Researcher: The target is a PqqD family protein from Thermomonas sp., and the starting binder is a nanobody.
Target sequence: MEHRRLRRSPDALATQVDGDIMMLVLSTGMYHSLSGVAARIWEVLETPSTLDEISARIAEEYGVSLEQCRMDTQAFLADLSRAGLVDDFA
Starting nanobody, numbered straight along the chain: QVQLVESGGGLVQAGGSLRLSCAVSGRTFSISYAGWFRQAPGKEREFVATIEWNGGSTLYADSVKGRFTISRDTAKNMVFLQMNSLKIEDTALYYCAVRGDYFSGDGLPGLGIIYWGQGTQVTVSS

Predicted starting complex, target first:
């Protein structure tokens, strides 16, 4: 995870609704949504990114410690991967 | 894979009661919040109620306060909505939603995927 470059999965259709992200995973038919910081991380993933790149950006934007942000972001990205919303870019 | 299955909807006369249930399975994270939302034909989805999973704090839409009660069973990973004094305007497709948070301290509040169920229909007749 931490050295991997992650991208939005092409199997996930996403649309922005009033600051939230609504997503459908085509292979499972499951709907998901993201709001707040979660939605912001999805926006950062418009460009394939590593855990460290995402964590640095979010920690700066939200004024939280990098260490804590990295722990939270790592867990969240793992959940996105398990839900089929992100996968490996390279 | 997290899955949510709603049940307990149906046809009920105005003034009646229904209890909705939501079973959460396949979970690989801790639930932090659960909620109920509804969507009437031709309208936007609207918030009904939320419950904080561990502390049990609740929040209700003004239109349902005093009539609806959200609860959960943390041991069974279930969410409930008790609906009393039902009105015709409560007619809608009711959705269960859950979110997990991955905090180990003073990190990023509200971080997590929101998982949605398929909905259960509630129809209130006069």
């Amino acid at each position: 995870m931490e050295h991997r470059r992650l991208r939005r999965s092409p199997d996930a259709l996403a649309t922005q609704v009033d600051g939230d992200i609504m997503m459908l995973v085509l292979s499972t038919g499951m709907y998901h949504s993201l709001s707040g910081v979660a939605a912001r991380i999805w926006e950062v993933l418009e460009t394939p990114s590593t855990l460290d790149e995402i964590s640095a950006r979010i920690a700066e934007e939200y004024g939280v410690s990098l260490e804590q942000c990295r722990m939270d972001t790592q867990a969240f990205l793992a959940d996105l991967s398990r839900a089929g919303l992100v996968d490996d870019f390279a | 894979q997290v899955q949510l299955v709603e049940s307990g909807g149906g046809l009920v006369q105005a003034g009646g009661s229904l209890r909705l249930s939501c079973a959460v399975s396949g979970r690989t994270f801790s639930i932090s919040y659960a909620g109920w939302f509804r969507q009437a034909p031709g309208k936007e989805r609207e918030f009904v109620a939320t419950i904080e999973w561990n502390g049990g704090s609740t929040l209700y839409a003004d239109s349902v306060k005093g009539r609806f009660t959200i609860s959960r069973d943390t041991a069974k990973n279930m969410v409930f909505l008790q609906m009393n004094s039902l009105k015709i305007e409560d007619t809608a497709l009711y959705y269960c939603a859950v979110r997990g948070d991955y905090f180990s301290g003073d990190g990023l509040p509200g971080l997590g995927i929101i998982y949605w169920g398929q909905g259960t229909q509630v129809t209130v007749s006069s």
Structures and binding outcomes here all come from a computational model; no assay has measured any of them. The first round makes four mutations in CDR3: L108S, L111V, G112Q and I114S. Do they undermine what the starting design, our first incumbent, is predicted to do well?

Modeller: Yes, badly: predicted binding falls a long way, and the incumbent stays. In the incumbent, L108 lies against the target's V37, I58, Y62 and V64, and its backbone hydrogen-bonds to D72. L111 covers V37, A38, D72 and F76, G112 makes only light contact, and I114 pairs backbone to backbone with S33. The model can't place the variant reliably, so there are no new contacts to read. Losing greasy surface at 108 may contribute, but four mutations arrive together and none can be singled out.

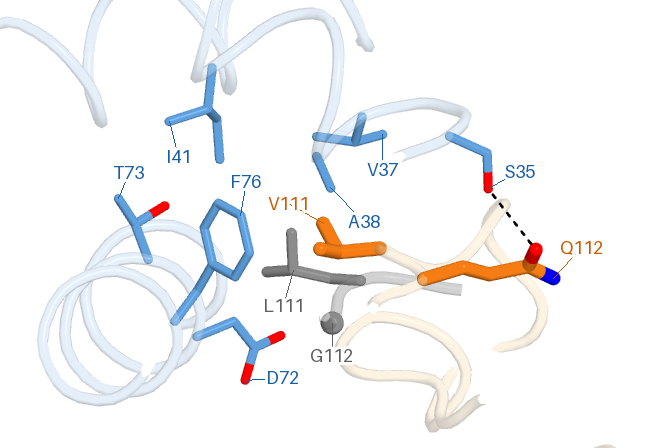
Close-up of L111V and G112Q, with the old side chains gray, the new ones orange and the target's S35, V37, A38, I41, D72, T73 and F76 blue. Each close-up shows one of several predicted models, with close polar atoms joined by dashes; the description keeps to bonds found in a majority of the models.

Researcher: Next is a single CDR3 mutation, S104M. What is its predicted effect on binding?

Modeller: Neutral, so the incumbent stays. S104 hydrogen-bonds to the target's Q68. M104 has no hydroxyl to do that and only grazes Q68 and D72. Elsewhere, the binder's Q1 picks up contact with the target's T28, which may help offset the loss.

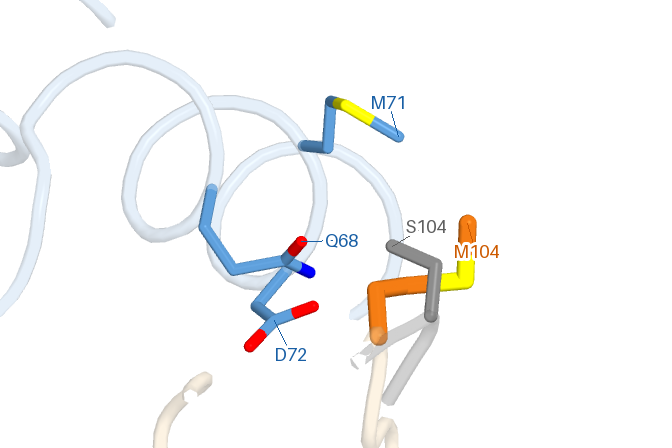
Close-up of S104M near the target's Q68, M71 and D72.

Researcher: This round pairs two CDR3 mutations, L108F and I114L. Is predicted binding worse or better?

Modeller: Much worse, and the incumbent stays. L108 sits among V37, I58, Y62 and V64, while I114 lines up with S33 through the backbone. The variant gets no trustworthy placement. Phenylalanine is bulkier than leucine and may not fit the space at 108, though the round can't separate that from the change at 114.

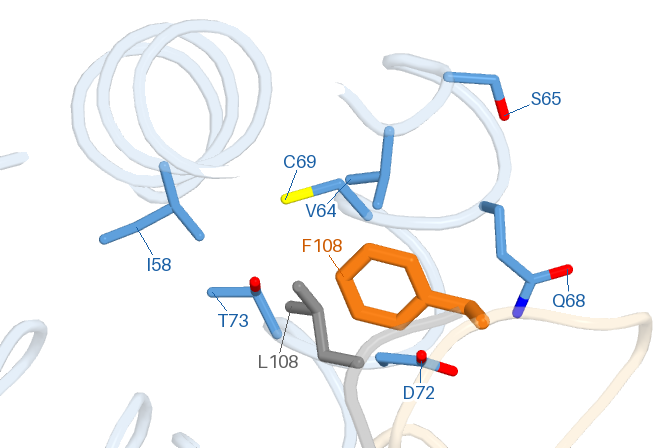
Close-up of L108F, with the variant laid onto the earlier design's pose, near the target's I58, V64, S65, Q68, C69, D72 and T73.

Researcher: True or false: G107E with L111I, both in CDR3, would boost the predicted affinity.

Modeller: False; predicted affinity drops sharply, and the incumbent stays. G107 lightly touches V64, Q68 and D72, and L111 rests on V37, A38, D72 and F76. No dependable pose emerges for the pair. Glutamate would bring a negative charge close to the target's acidic D72, a plausible source of repulsion. Isoleucine is as greasy as leucine, but this round doesn't test it alone.

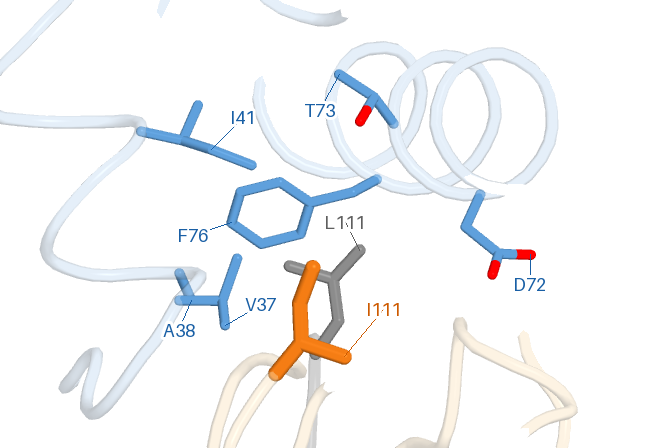
Close-up of L111I near the target's V37, A38, I41, D72, T73 and F76.

Researcher: Now T28S in CDR1 together with Y115R at the end of CDR3. Is this variant predicted to be a tighter or a looser binder than the incumbent?

Modeller: Looser, by a wide margin, so the incumbent stays. The binder's T28 hydrogen-bonds to the target's R82, and Y115 lies against H32. The model loses its grip on how the variant docks. Serine keeps a hydroxyl at 28, whereas arginine swaps an aromatic ring for a charged chain at 115. That second change looks the likelier problem, but the two aren't separated.

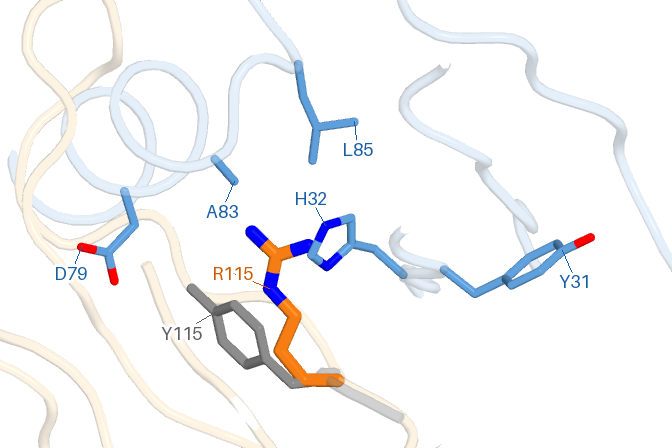
Close-up of Y115R, with the variant laid onto the earlier design's pose, near the target's Y31, H32, D79, A83 and L85.

Researcher: Four CDR3 mutations this time: Y102T, G107N, I113L and I114Q. Do they undermine the incumbent's predicted strengths?

Modeller: Yes, heavily, and the incumbent stays. Y102 covers A75 and D79 and hydrogen-bonds to D79. G107 makes light contact, I113 reaches H32, L34, F76, D79 and L80, and I114 pairs with S33. None of this can be traced in the variant, whose pose is unreliable. Threonine has no aromatic ring to cover A75, which may matter, but the blame can't be divided among four mutations.

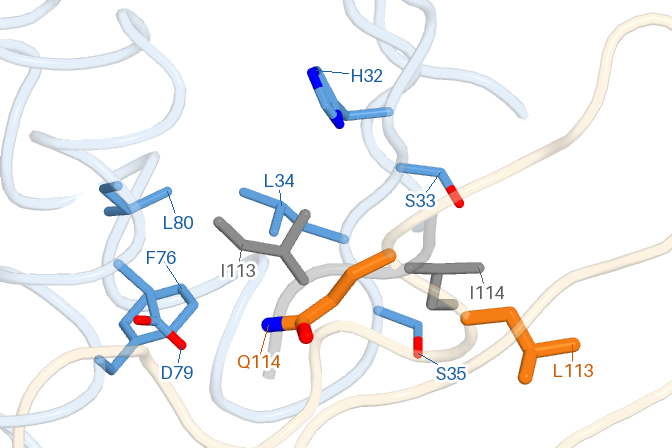
Close-up of I113L and I114Q, with the variant laid onto the earlier design's pose, near the target's H32, S33, L34, S35, F76, D79 and L80.

Researcher: Another CDR3 set: G107N, L108P, P109F and G112S. What is the predicted effect?

Modeller: Negative, and strongly so; the incumbent stays. L108 is the main contact among these four, touching V37, I58, Y62 and V64, with its backbone hydrogen-bonded to D72. G107, P109 and G112 only brush the target. With no credible pose for the variant, the contacts don't show which mutation does the damage.

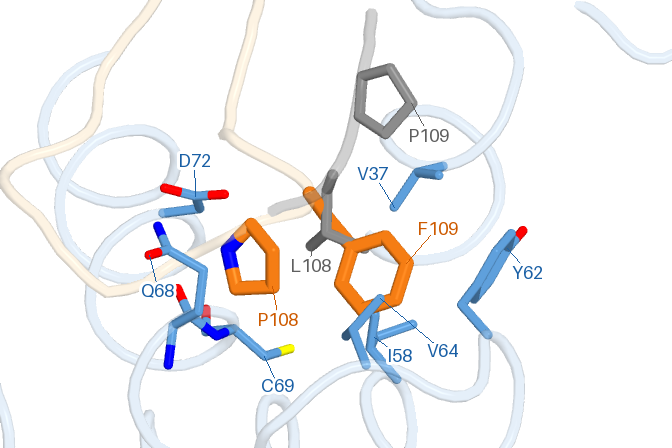
Close-up of L108P and P109F, with the variant laid onto the earlier design's pose, near the target's V37, I58, Y62, V64, Q68, C69 and D72.

Researcher: Next, G107V, L108W, L111I and I114T, all in CDR3. Is binding predicted to be worse or better?

Modeller: Worse, though without the collapse of a lost pose, and the incumbent stays. V107 now rests on V64. W108 keeps I58, Y62 and V64 and adds C69, but gives up V37 and the backbone hydrogen bond to D72. I111 gains I41 and loses D72, while T114 keeps its backbone pairing with S33. Q1 also reaches the target's T28. The lost contacts with D72 may outweigh the added greasy ones, though no single mutation can be held responsible.

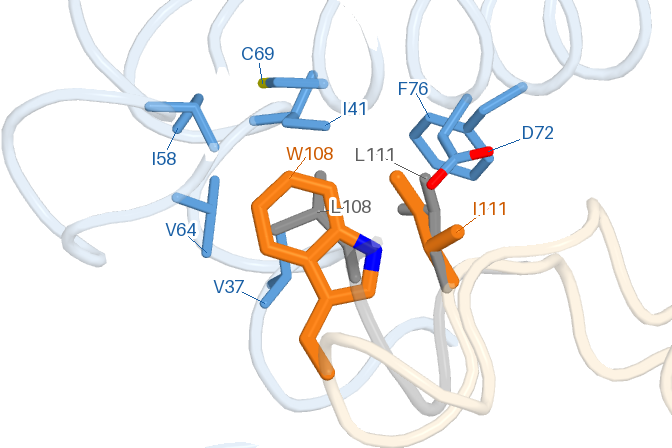
Close-up of L108W and L111I near the target's V37, I41, I58, V64, C69, D72 and F76.

Researcher: A single CDR3 mutation now, I113F. True or false: it would boost the predicted affinity.

Modeller: False; predicted affinity falls steeply, and the incumbent stays. I113 sits among H32, L34, F76, D79 and L80. F113 is just as greasy but larger, and the model finds no reliable pose for it. Size is the likely trouble, and here the mutation stands alone, so the loss belongs to it.

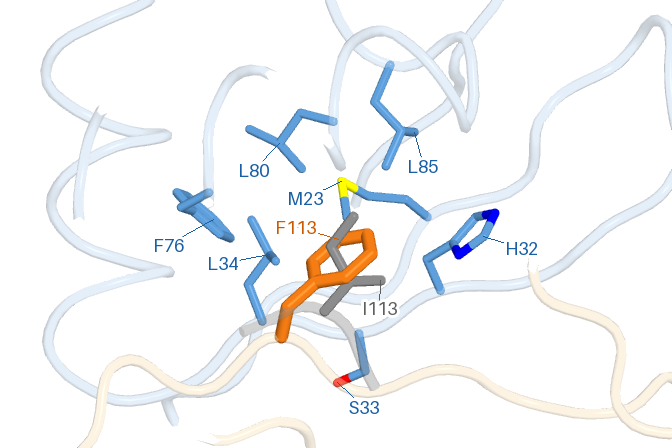
Close-up of I113F near the target's M23, H32, S33, L34, F76, L80 and L85.

Researcher: F103Y and L111A, both in CDR3. Tighter or looser than the incumbent, as predicted?

Modeller: Much looser, so the incumbent stays. F103 has only a light touch on D72, while L111 covers V37, A38, D72 and F76. The variant's docking can't be settled. Alanine is too small to cover what leucine does, which probably hurts, but F103Y comes along with it.

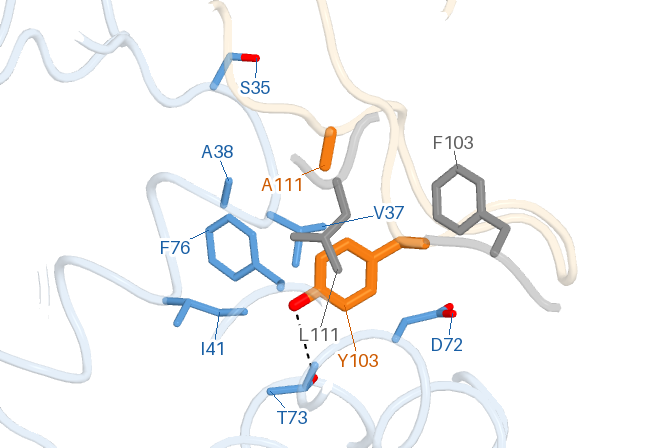
Close-up of L111A and F103Y near the target's S35, V37, A38, I41, D72, T73 and F76.

Researcher: Four in CDR3 again: F103K, S104V, L108F and P109M. Do they undermine what the incumbent is predicted to do well?

Modeller: Yes, severely, and the incumbent stays. F103 and P109 touch the target lightly, S104 hydrogen-bonds to Q68, and L108 fills the space around V37, I58, Y62 and V64. The variant has no pose worth reading. Valine can't replace serine's side-chain hydrogen bond, and phenylalanine may be too bulky at 108, but the round isolates neither.

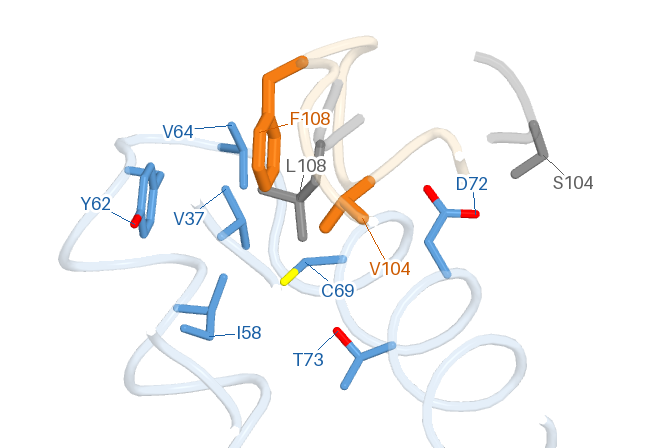
Close-up of L108F and S104V near the target's V37, I58, Y62, V64, C69, D72 and T73.

Researcher: F103S by itself, in CDR3. What is the predicted effect?

Modeller: Positive, so F103S is carried forward and becomes part of the new incumbent. The contacts hardly explain it: F103 touches D72 only lightly, and so does S103. One inference is that a large greasy ring earns little at such a sparse contact, and a small polar residue suits it better.

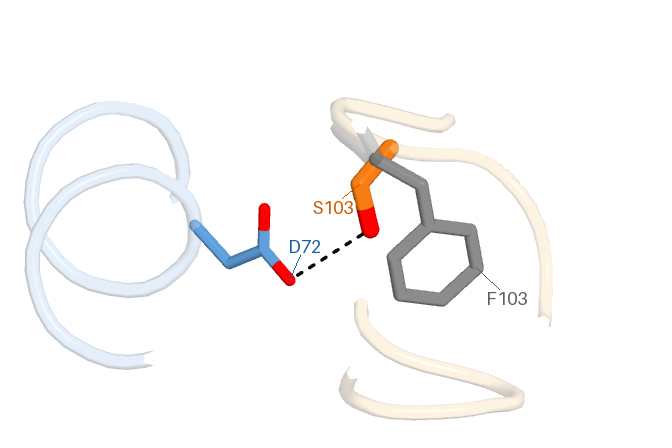
Close-up of F103S near the target's D72.

Researcher: From that design, G110R in CDR3. Is predicted binding worse or better?

Modeller: Far worse, and the incumbent with S103 stays. G110 has no steady contact with the target, yet R110 leaves the model without a dependable pose. A long, charged side chain is probably hard to accommodate where there was none. As a lone mutation, it carries the whole loss.

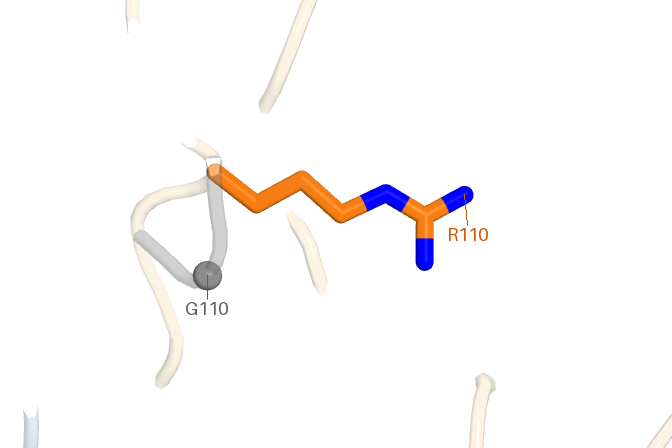
Close-up of G110R, with no target residue close enough to be drawn.

Researcher: L108D, alone, in CDR3. True or false: it would boost the predicted affinity.

Modeller: False; predicted affinity drops by a large margin, and the incumbent stays. L108 is surrounded by V37, I58, Y62, V64 and C69. Aspartate would put a negative charge into that mostly greasy setting, a likely reason that the pose is lost. No other mutation shares the blame.

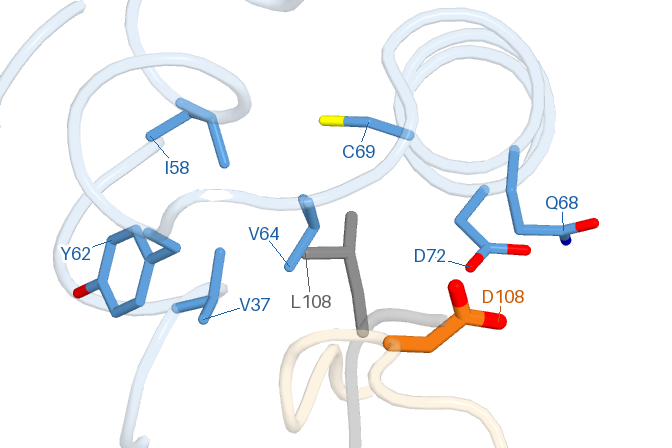
Close-up of L108D near the target's V37, I58, Y62, V64, Q68, C69 and D72.

Researcher: Two neighbours in CDR3, G112I and I113L. Tighter or looser, by prediction?

Modeller: Tighter, so both are carried forward into a new incumbent. G112 made only light contact; I112 pairs backbone to backbone with S35 and rests against it. L113 keeps H32, L34 and L80 but loses F76 and D79. Nearby, P109 now meets V37 and Y62, and G110 forms a backbone pair with V37. The added backbone pairing probably helps, but the two mutations can't be credited separately.

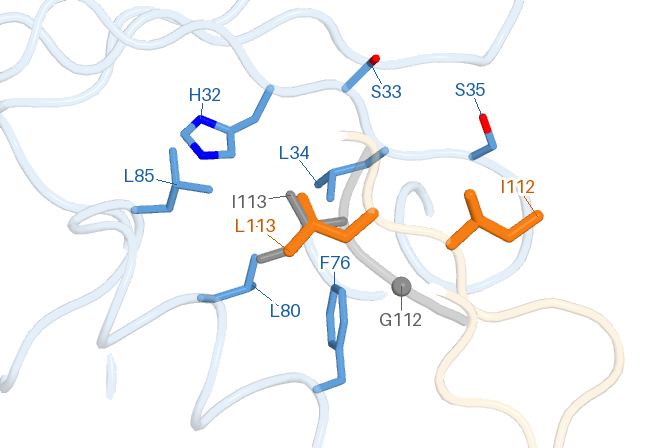
Close-up of I113L and G112I near the target's H32, S33, L34, S35, F76, L80 and L85.

Researcher: Next, G26S in CDR1 with S104G, L108M and L111I in CDR3. Do they undermine the incumbent's predicted binding?

Modeller: No, they keep pace with it, and the incumbent stays. S26 loses a light touch on R82. G104 loses the side-chain hydrogen bonds to Q68 and D72 but keeps the backbone one to D72. M108 holds V64 and C69 while letting go of V37, I58, Y62 and its backbone bond to D72. I111 keeps every contact L111 had, and Y115 gains A83. Why so many losses cost so little isn't clear from the contacts.

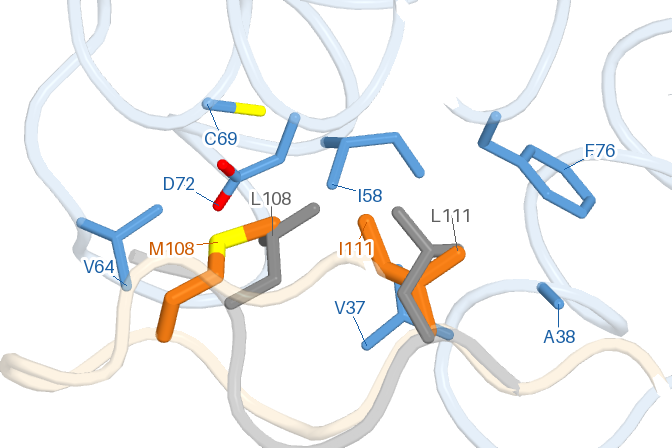
Close-up of L111I and L108M near the target's V37, A38, I58, V64, C69, D72 and F76.

Researcher: Now G100F, L108G, P109Y and L111I, all in CDR3. The predicted effect?

Modeller: Positive, and all four are carried forward into a new incumbent. G108 gives up nearly all of L108's contacts, but Y109 takes over Y62, V64, C69 and D72, adding a hydrogen bond to D72. F100 lightly touches D79, and I111 keeps L111's contacts. In CDR1, R27 forms a salt bridge with D79, although it also lies near the like-charged R82. S104 loses its hydrogen bonds to Q68 and D72. Y109 plausibly makes up for the missing leucine, but the gain belongs to the set.

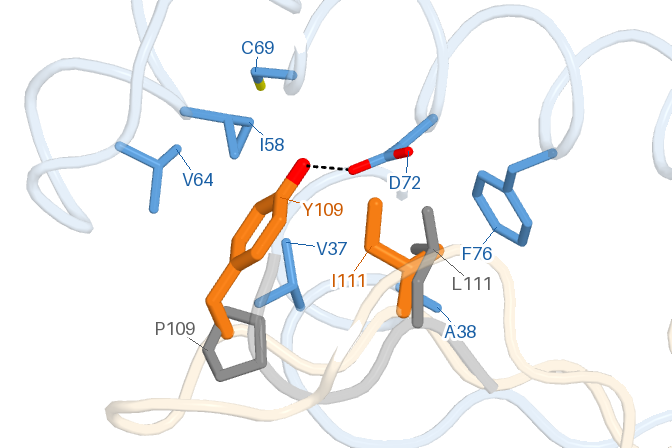
Close-up of L111I and P109Y near the target's V37, A38, I58, V64, C69, D72 and F76.

Researcher: F100L and I112P, both in CDR3. Is binding predicted to be worse or better?

Modeller: Much worse, so the incumbent stays. F100 only skims D79, while I112 pairs with S35 through the backbone. The variant's pose can't be trusted. Proline is poorly suited to backbone pairing, so I112P is the likelier culprit, though F100L isn't ruled out.

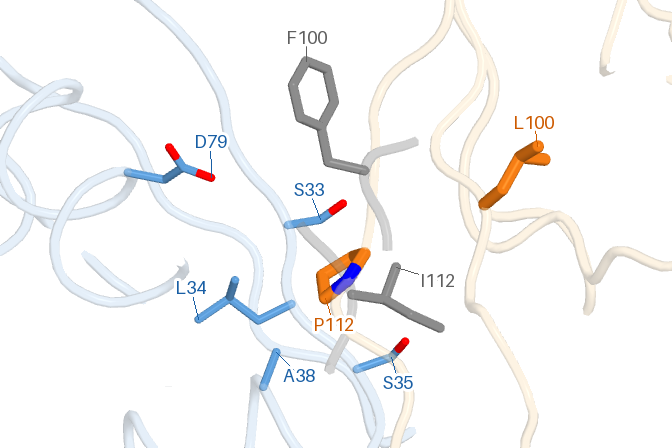
Close-up of I112P and F100L near the target's S33, L34, S35, A38 and D79.

Researcher: G108Y alone, in CDR3. True or false: it would boost the predicted affinity.

Modeller: False; predicted affinity goes down, though not drastically, and the incumbent stays. G108 lightly touches V37 and Y62, but Y108 finds no steady contact. S104 regains its hydrogen bonds to Q68 and D72, while S103 loses D72 and Y109 loses Y62. The bulky new side chain probably disturbs its neighbours more than the regained bonds repay.

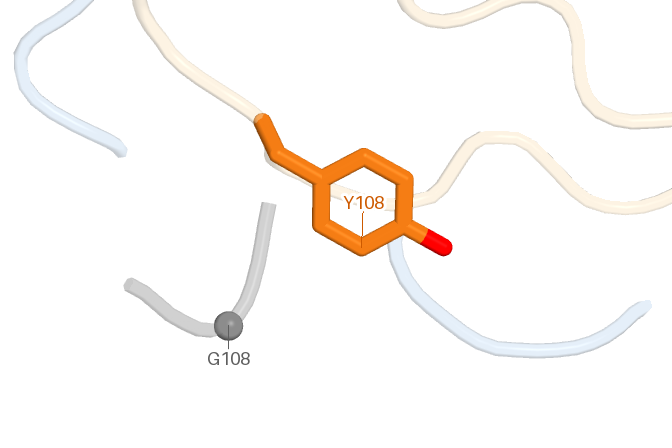
Close-up of G108Y, with the old binder laid onto the new pose and no target residue close enough to be drawn.

Researcher: Which design comes out best overall?

Modeller: The incumbent from the G100F, L108G, P109Y and L111I round, which also carries F103S, G112I and I113L. It is predicted to bind far better than the starting design, with a confidently modelled interface.
Best design: QVQLVESGGGLVQAGGSLRLSCAVSGRTFSISYAGWFRQAPGKEREFVATIEWNGGSTLYADSVKGRFTISRDTAKNMVFLQMNSLKIEDTALYYCAVRFDYSSGDGGYGIILIYWGQGTQVTVSS

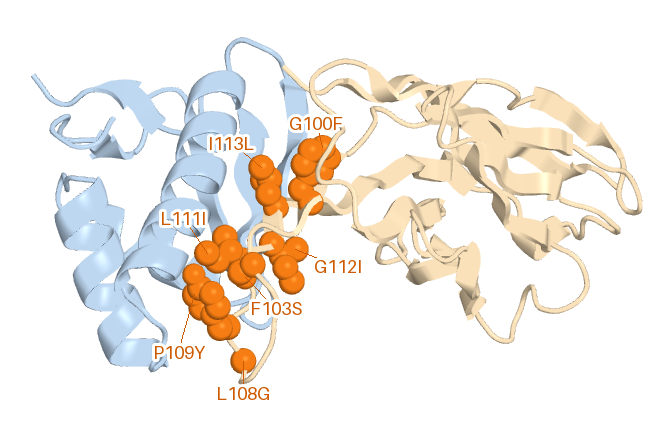
The whole final complex, with the target pale blue, the binder pale orange and the side chains that differ from the start shown as orange spheres.

Researcher: What does this target want from a binder?

Modeller: The predictions favor a CDR3 that pairs with the target's strand through its backbone and covers the neighbouring greasy surface with side chains that fit. I112 and I114 pair with S35 and S33, and G110 pairs with V37. Keep glycine at 110, since arginine alone is ruinous there, and avoid proline at 112, with the caution that it was tried only alongside F100L. Every replacement at 114 sits in a losing set, so isoleucine is the safer choice.

Position 111 wants a greasy side chain over V37, A38 and F76. Leucine and isoleucine both serve; alanine and valine appear only in losing sets. At 113, leucine belongs to a winning pair, while phenylalanine alone fails badly.

Positions 108 and 109 are best chosen together. With Y109 covering Y62, V64, C69 and D72, glycine at 108 is predicted to beat tyrosine. With proline at 109, leucine serves at 108 and aspartate is a clear mistake. Small, polar serine is favored over phenylalanine at 103, and 104 looks forgiving, since methionine alone changes little.

Around the edge, Y102 and R27 both engage the acidic D79, while Y115 and W116 rest on H32. Those roles are read from the modelled contacts, with little or no direct testing, so keeping an aromatic at 102 and 115 and a positive charge at 27 is sensible but less certain. Glycine is also the cautious choice at 107: glutamate, asparagine and valine all appear there only in losing sets.